Mutating a minibinder against a DinB family protein

The target is a DinB family protein from Actinomycetes: MTAYVEAELDRLHPNRVLAREATSAAEYRAAWDAIEKQWGETIDRARRLPEAKLHERVDGEWSFVETQRHLLMAGDAWIGNAVLEEDAPYHSLGLPGGGVPAEASAKLLGLTLDAIPTLEEVLAPRLARMATMCRVVDELTEAELDRVCGRKPADLYPDKDYVVRRCLSVVLKEEAEHHRYAVRDLTVLEADTRTE

The starting binder has 78 residues: SNVTLEEAKEIVRGMLKHVRRLKKEVDEYGGEQWAKDFLDLMESWLEEVLAALEAGDEDIDMDRVQDAFFDSIDDFLD

Computed backbone of the complex, before any changes:
């Protein structure tokens, strides 16, 4: 059953396979290029909806804007902090995911959790981080893939060796899976808008 | 495989410390029940591993324990 469902998801969402199977520098580059193009198309699709729809949660899932805030956070943590060791990697519009409430990290990471940015306000730092990822994969060497990062992604992550290839794979996985959720939800929101 | 029994115990104690920190954060900020249940399961598992190590069990595959822990915790935090 699980194997059948995973195979169908891979068939419907081929970037899942690119993200999971990337191992060489060229494969990471190709996976990112496909994901970046796909997100560009989906963001343009979202721009055609009323702003209010981009803040609606479908079936209790994150809204389109909240998804962008989360993906901004993933890039800031895994690329900006871990891979690049930037002095101030976390944008205040980031939204942590997972099972620990975001409030646990908010002050340490400088997050404004109660912000309600417009799509364009969150896209500004998100697209900048995506451009950073693009430069990282464009300059990627096989040796860089094996480098152990000097930092973990964020404070609540356990202490261990975080290897560059692991950090890249996490970002690719986050982008591909949240894209699948976003398209599912946009389809619902578009249908709702047409009936209004 | 490359660690002594005493080193294995210290590794698991560090993992337990981290899980207990996460439990404290979830409790303080009002986390969801599924998160509490997951962390309880992780703590119970690691307590059993530590008990086995303290009893001298040298057959515990520490590479598998570490892989399972870090994969599970990364997924939980992502």
């Amino acid at each position: 059953m699980t194997a059948y469902v995973e195979a169908e998801l891979d068939r419907l969402h081929p970037n899942r396979v690119l993200a999971r199977e990337a191992t060489s520098a060229a494969e990471y580059r190709a996976a990112w290029d496909a994901i970046e193009k796909q997100w560009g198309e989906t963001i343009d699709r979202a721009r055609r909806l009323p702003e209010a729809k981009l803040h609606e949660r479908v079936d209790g899932e994150w809204s389109f804007v909240e998804t962008q805030r989360h993906l901004l956070m993933a890039g800031d943590a895994w690329i900006g902090n871990a891979v690049l060791e930037e002095d101030a990697p976390y944008h205040s519009l980031g939204l942590p995911g997972g099972g620990v409430p975001a409030e646990a990290s908010a002050k340490l990471l400088g997050l404004t959790l109660d912000a309600i940015p417009t799509l364009e306000e969150v896209l500004a730092p998100r697209l900048a981080r995506m451009a950073t990822m693009c430069r990282v994969v464009d300059e990627l060497t096989e040796a860089e893939l094996d480098r152990v990062c000097g930092r973990k992604p964020a404070d609540l992550y356990p202490d261990k060796d975080y290897v560059v290839r692991r950090c890249l794979s996490v970002v690719l996985k986050e982008e591909a899976e949240h894209h699948r959720y976003a398209v599912r939800d946009l389809t619902v929101l578009e249908a709702d808008t047409r009936t209004e | 495989s490359n660690v002594t029994l005493e080193e294995a115990k210290e590794i698991v104690r560090g993992m337990l410390k981290h899980v207990r920190r996460l439990k404290k954060e979830v409790d303080e900020y009002g986390g969801e029940q599924w998160a509490k249940d997951f962390l309880d399961l992780m703590e119970s598992w690691l307590e059993e591993v530590l008990a086995a190590l303290e009893a001298g069990d040298e057959d515990i595959d520490m590479d598998r324990v570490q892989d399972a822990f870090f994969d599970s915790i990364d997924d939980f935090l992502d």

The binder's three helices meet two target loops, one around Gly99 and Val100, the other running from Asp155 to Lys160. Charged target residues, including Arg166 and Glu174, lie near the binder's C-terminal end. All structures and binding effects here are computed, not measured. Each mutant is made from and compared with the template, the best design so far.

1. The thing to know about H18N+D78L is that it is predicted to weaken the interaction greatly. Binder Asn18 keeps the histidine's contact with target Pro158 but loses Tyr157 and the hydrogen bond to the Leu156 backbone. Binder Leu78 trades a hydrogen bond to target Tyr157 for packing against Trp78, Val170 and Glu174. This pair alone cannot show which mutation does the harm.

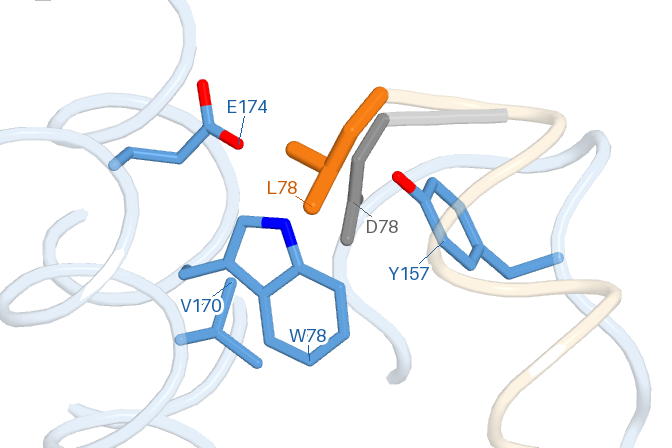
D78L, with the old side chain gray, the new one orange, and target Trp78, Tyr157, Val170 and Glu174 blue. The close-ups each come from a single predicted structure, whose polar contacts are dashed; only those that persist from model to model count as bonds in the text.

2. Should A35N be made, recognition of the target is expected to deteriorate. Binder Ala35 rests against target Gly99, and asparagine keeps that contact while adding a hydrogen bond to its backbone. The bond may not repay the cost of stripping water from a larger, polar side chain.

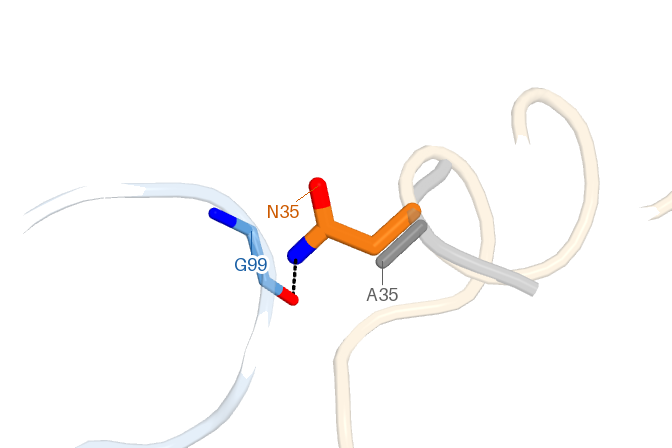
A35N beside target Gly99.

3. Once D74E is introduced, the design becomes a tighter binder in the model. Binder Glu74 keeps the salt bridges to target Lys160 and Arg166 and also touches Tyr157, probably because its extra methylene gives it more reach. This mutant becomes the template.

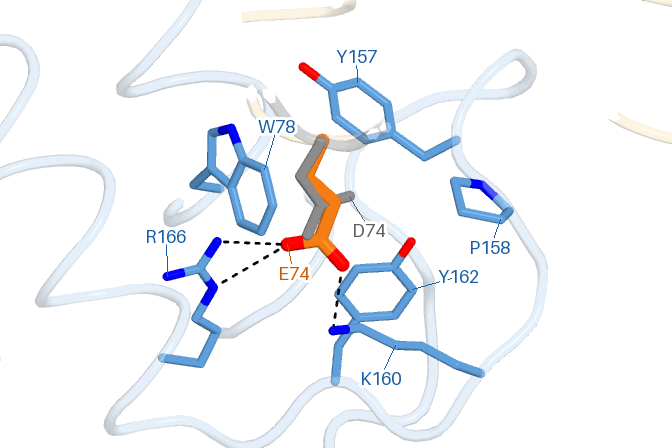
D74E among target Tyr157, Lys160 and Arg166.

4. The thing to know about Y29E is that it sharply weakens the modelled interaction. Binder Tyr29 lies across target Pro101, Glu103 and Ala104. Glutamate loses the Ala104 contact and brings a negative charge close to Glu103, so reduced packing and repulsion plausibly act together.

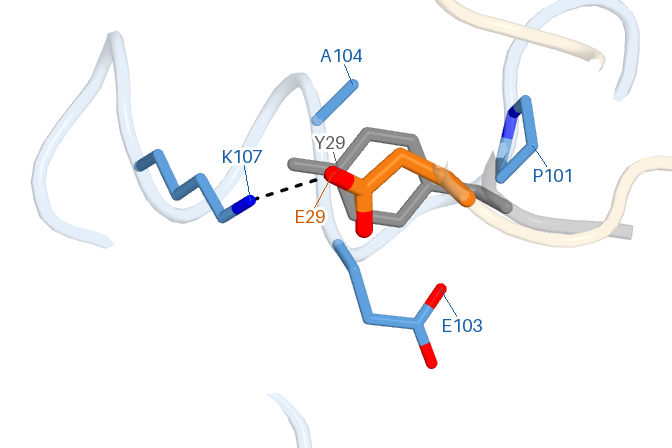
Y29E near target Pro101, Glu103 and Ala104.

5. Should H18I+E25L be made, predicted recognition will deteriorate. Binder Ile18 loses the hydrogen bond to target Leu156 and only grazes Pro158, while binder Leu25 leaves target Ala104 for a glancing contact with Leu156. Added hydrophobicity seems of little use when the side chains find so little to rest on.

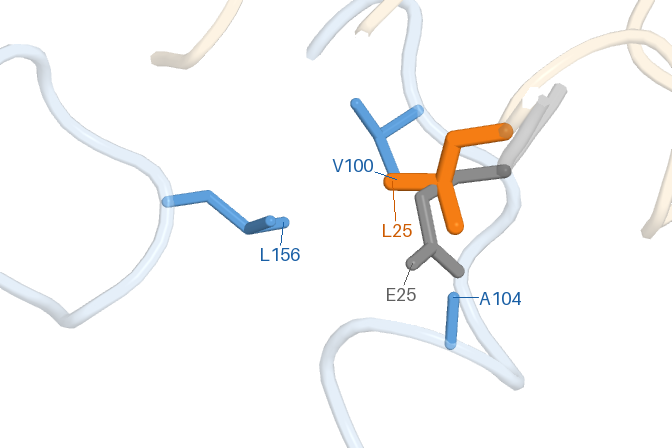
E25L with target Val100, Ala104 and Leu156.

6. Once L22Y+E74R is introduced, the design is predicted to bind far more weakly. The mutant cannot be placed reliably, so its contacts are unknown. Tyrosine may crowd the spot where binder Leu22 meets target Leu156, and arginine may be repelled by target Lys160 and Arg166.

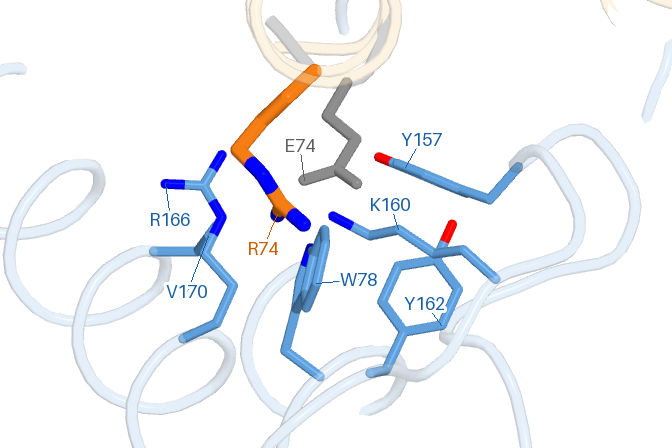
E74R laid onto the template's pose, near target Tyr157, Lys160 and Arg166.

7. The thing to know about V26F is that it greatly weakens the computed interaction. Binder Val26 touches target Val100, whereas phenylalanine spreads over Gly99 and Pro101 too. However, binder Tyr29 and Ala35 lose contacts with this loop, and binder Phe76 loses its backbone hydrogen bond to it. The ring appears to displace its neighbours.

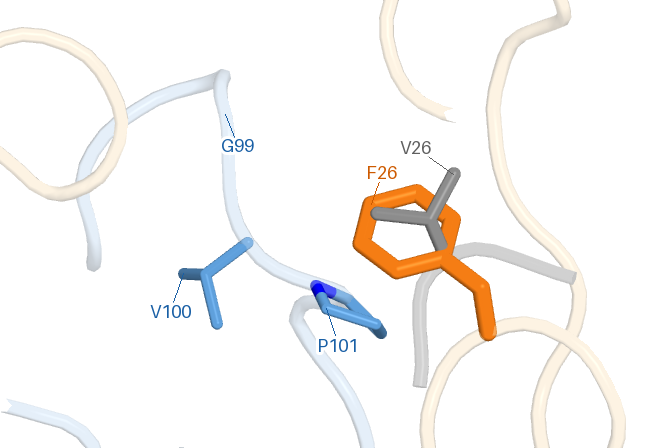
V26F against target Gly99, Val100 and Pro101.

8. Should R21H+F76Y be made, recognition is expected to deteriorate severely. No trustworthy pose is available to explain why. Histidine, shorter and mostly neutral, may fail to replace binder Arg21's salt bridge to target Asp155, while tyrosine adds a hydroxyl to the ring that covers target Gly99 and Val100.

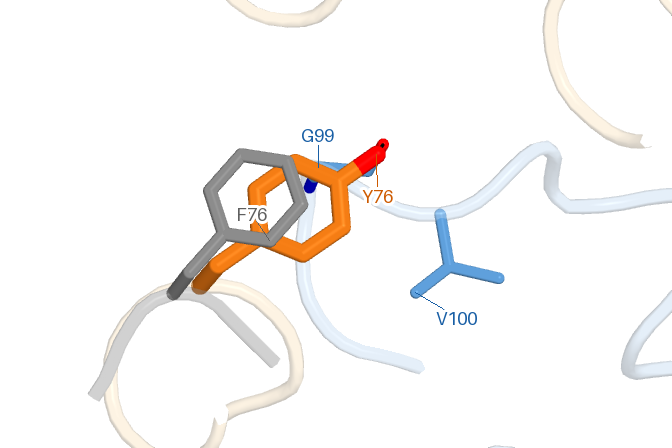
F76Y with target Gly99 and Val100.

9. Once L77V is introduced, predicted binding becomes much weaker. Binder Leu77 spans both target loops, touching Val100 in one and Leu156 and Tyr157 in the other. The shorter valine misses Val100, and binder Asp78 loses its backbone hydrogen bond to target Gly98, suggesting that leucine's reach helps seat the C-terminus.

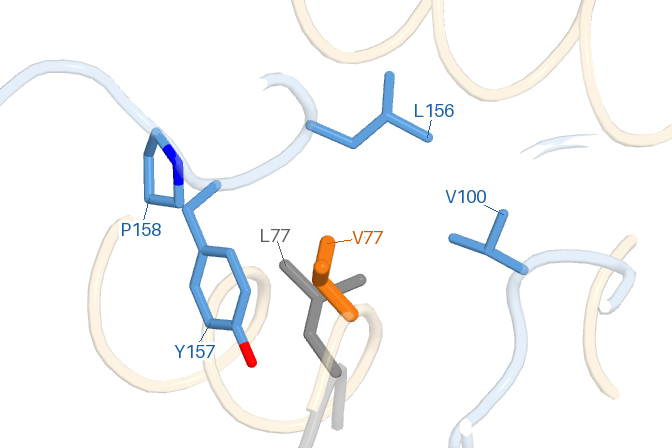
L77V among target Val100, Leu156 and Tyr157.

10. The thing to know about D27A+A68I is that it is predicted to strengthen the interaction. Neither binder position makes steady target contact before or after in this comparison, so the contacts do not explain the gain. Both mutations are carried forward, joining D74E in the template.

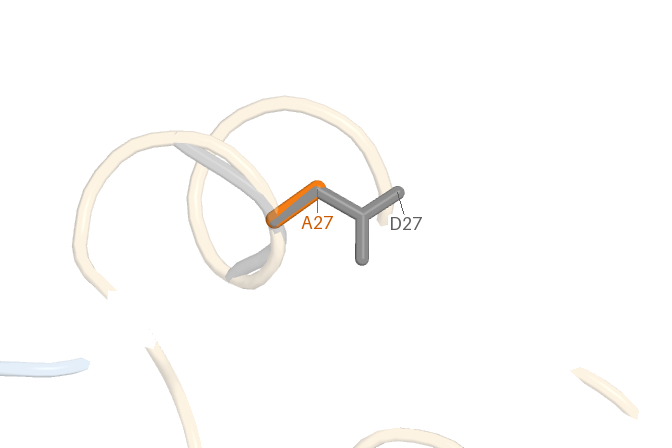
D27A, with no target residue close enough to be drawn.

11. Should F76T be made, modelled recognition will fall steeply. Binder Phe76 covers target Gly99 and Val100 and shares a backbone hydrogen bond with Gly99. Threonine retains only the packing against Gly99, so the large ring probably helps hold the two backbones together.

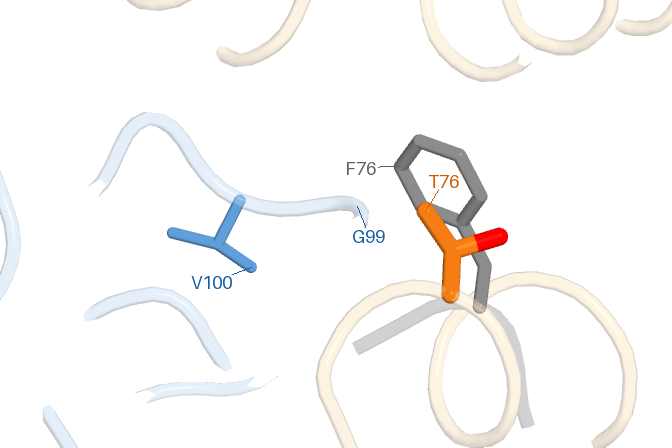
F76T beside target Gly99 and Val100.

12. Once H18L is introduced, predicted binding is neither appreciably tighter nor weaker. Binder Leu18 loses the hydrogen bond to target Leu156 but still rests on Pro158. New contacts elsewhere, including binder Phe38 with target Leu9, may compensate. The bond thus seems dispensable, though the template keeps His18.

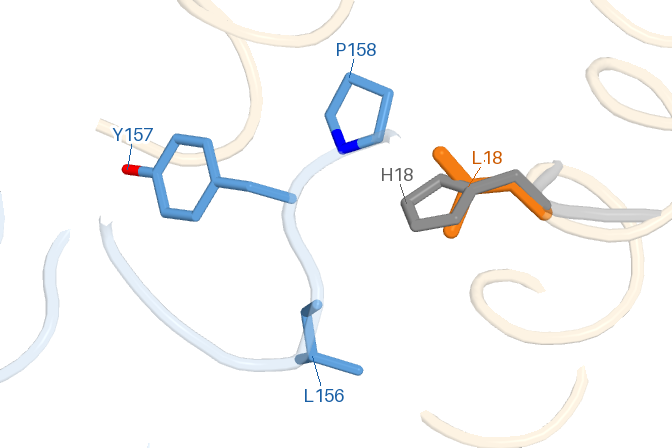
H18L near target Leu156, Tyr157 and Pro158, with the old binder laid onto the new pose.

13. The thing to know about F70K+E74I is that it is expected to weaken the interaction greatly. Binder Lys70 loses the ring's contact with target Pro158 and sits against the like-charged Lys160. Binder Ile74 touches target Trp78 and Tyr157 but forfeits the salt bridges to Lys160 and Arg166. Either mutation could contribute.

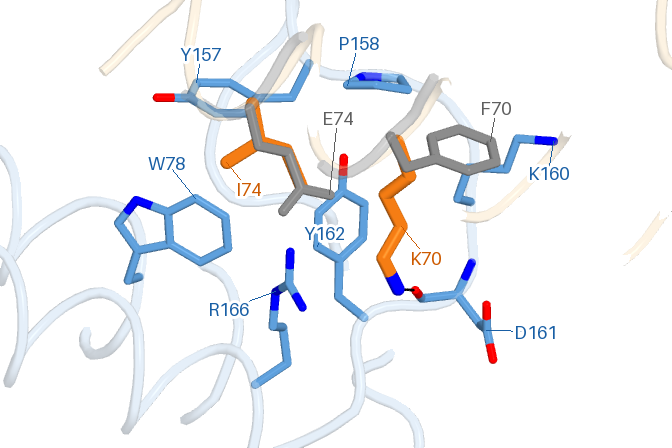
F70K+E74I among target Trp78, Tyr157, Pro158, Lys160 and Arg166.

14. Should R21N be made, recognition is predicted to deteriorate. Binder Arg21 holds target Asp155 through a salt bridge and a hydrogen bond to its backbone. The short, neutral asparagine merely brushes target Leu156, which suggests that length and charge matter here.

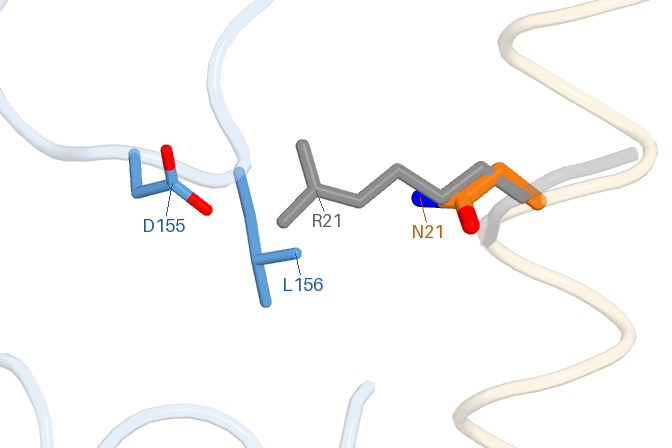
R21N with target Asp155 and Leu156.

15. Once F70V is introduced, the design becomes a weaker binder in the model. Binder Val70 still touches target Lys160 but no longer reaches Pro158. Lysine at this position loses the same contact, so the ring's value may lie in spanning both residues.

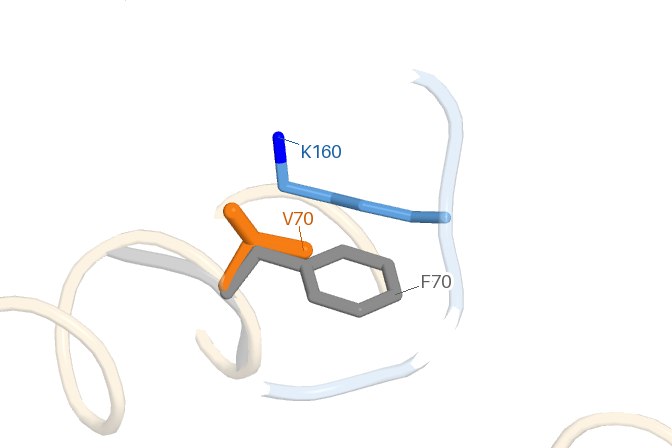
F70V beside target Lys160, with the old binder laid onto the new pose.

16. The thing to know about D78L is that it strengthens the predicted interaction. Binder Asp78 forms a hydrogen bond with target Tyr157 but lies near the like-charged Glu174. Leucine instead packs against target Val170 and Glu174, while its backbone keeps a hydrogen bond to target Gly98 and adds one to target His70. Packing and relief of repulsion probably outweigh the losses, which include binder Glu74's salt bridge to target Lys160, and D78L joins the template. This points to H18N as the liability in mutant 1, although the templates differ.

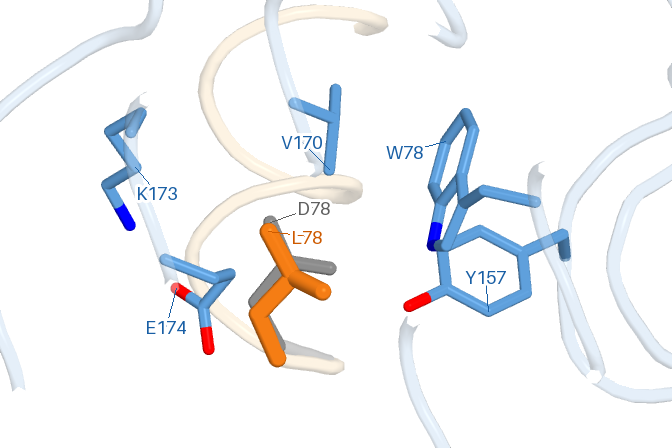
D78L near target Tyr157, Val170 and Glu174, with the old binder laid onto the new pose.

17. Should R64K be made, recognition is expected to continue essentially unaltered. Like binder Arg64, lysine touches target Thr2 and forms a salt bridge with Glu6, so either long, positive side chain seems to serve. The template keeps arginine.

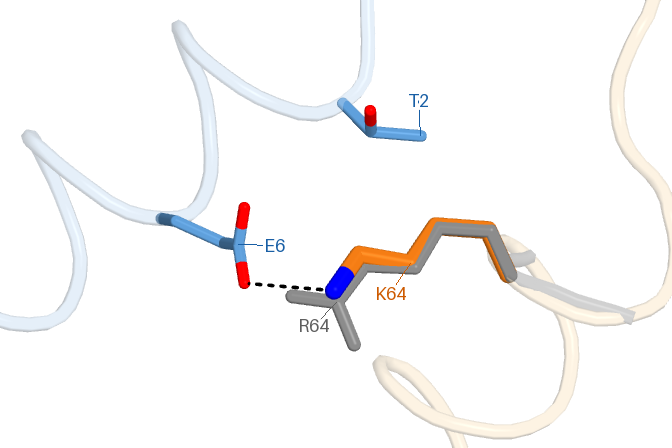
R64K with target Thr2 and Glu6.

The best design overall is mutant 16: SNVTLEEAKEIVRGMLKHVRRLKKEVAEYGGEQWAKDFLDLMESWLEEVLAALEAGDEDIDMDRVQDIFFDSIEDFLL

It carries D27A+A68I+D74E+D78L and is predicted to bind far better than the starting design. In its modelled complex, binder Ile68 does touch target Thr2, Val5 and Glu6, although its effect is never separated from that of D27A.

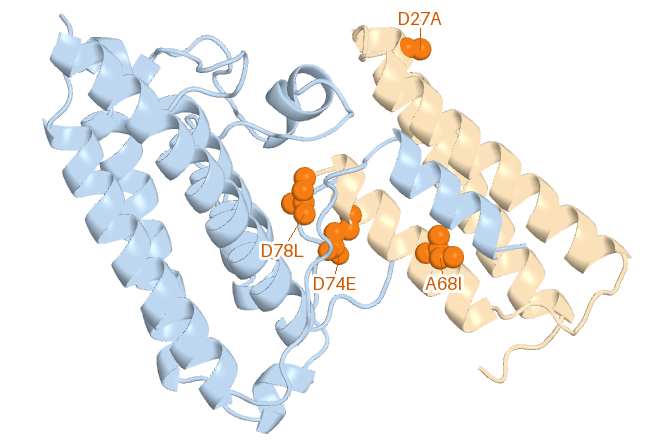
The final complex, with the target pale blue, the binder pale orange and the side chains that differ from the start as orange spheres.

The predictions favor a binder that covers both target loops with closely fitted side chains: aromatic rings at binder positions 29, 70 and 76, a leucine at 77 to span the loops, and compact residues at 26 and 35. They favor arginine at 21 for target Asp155, glutamate at 74 for target Arg166, and leucine over aspartate at 78, beside target Val170 and Glu174. Binder position 18 accepts histidine or leucine, and 64 accepts arginine or lysine. The things to avoid are acidic side chains next to target Glu103 or Glu174, extra bulk against target Gly99 and Val100, and shorter replacements for side chains that bridge several target residues.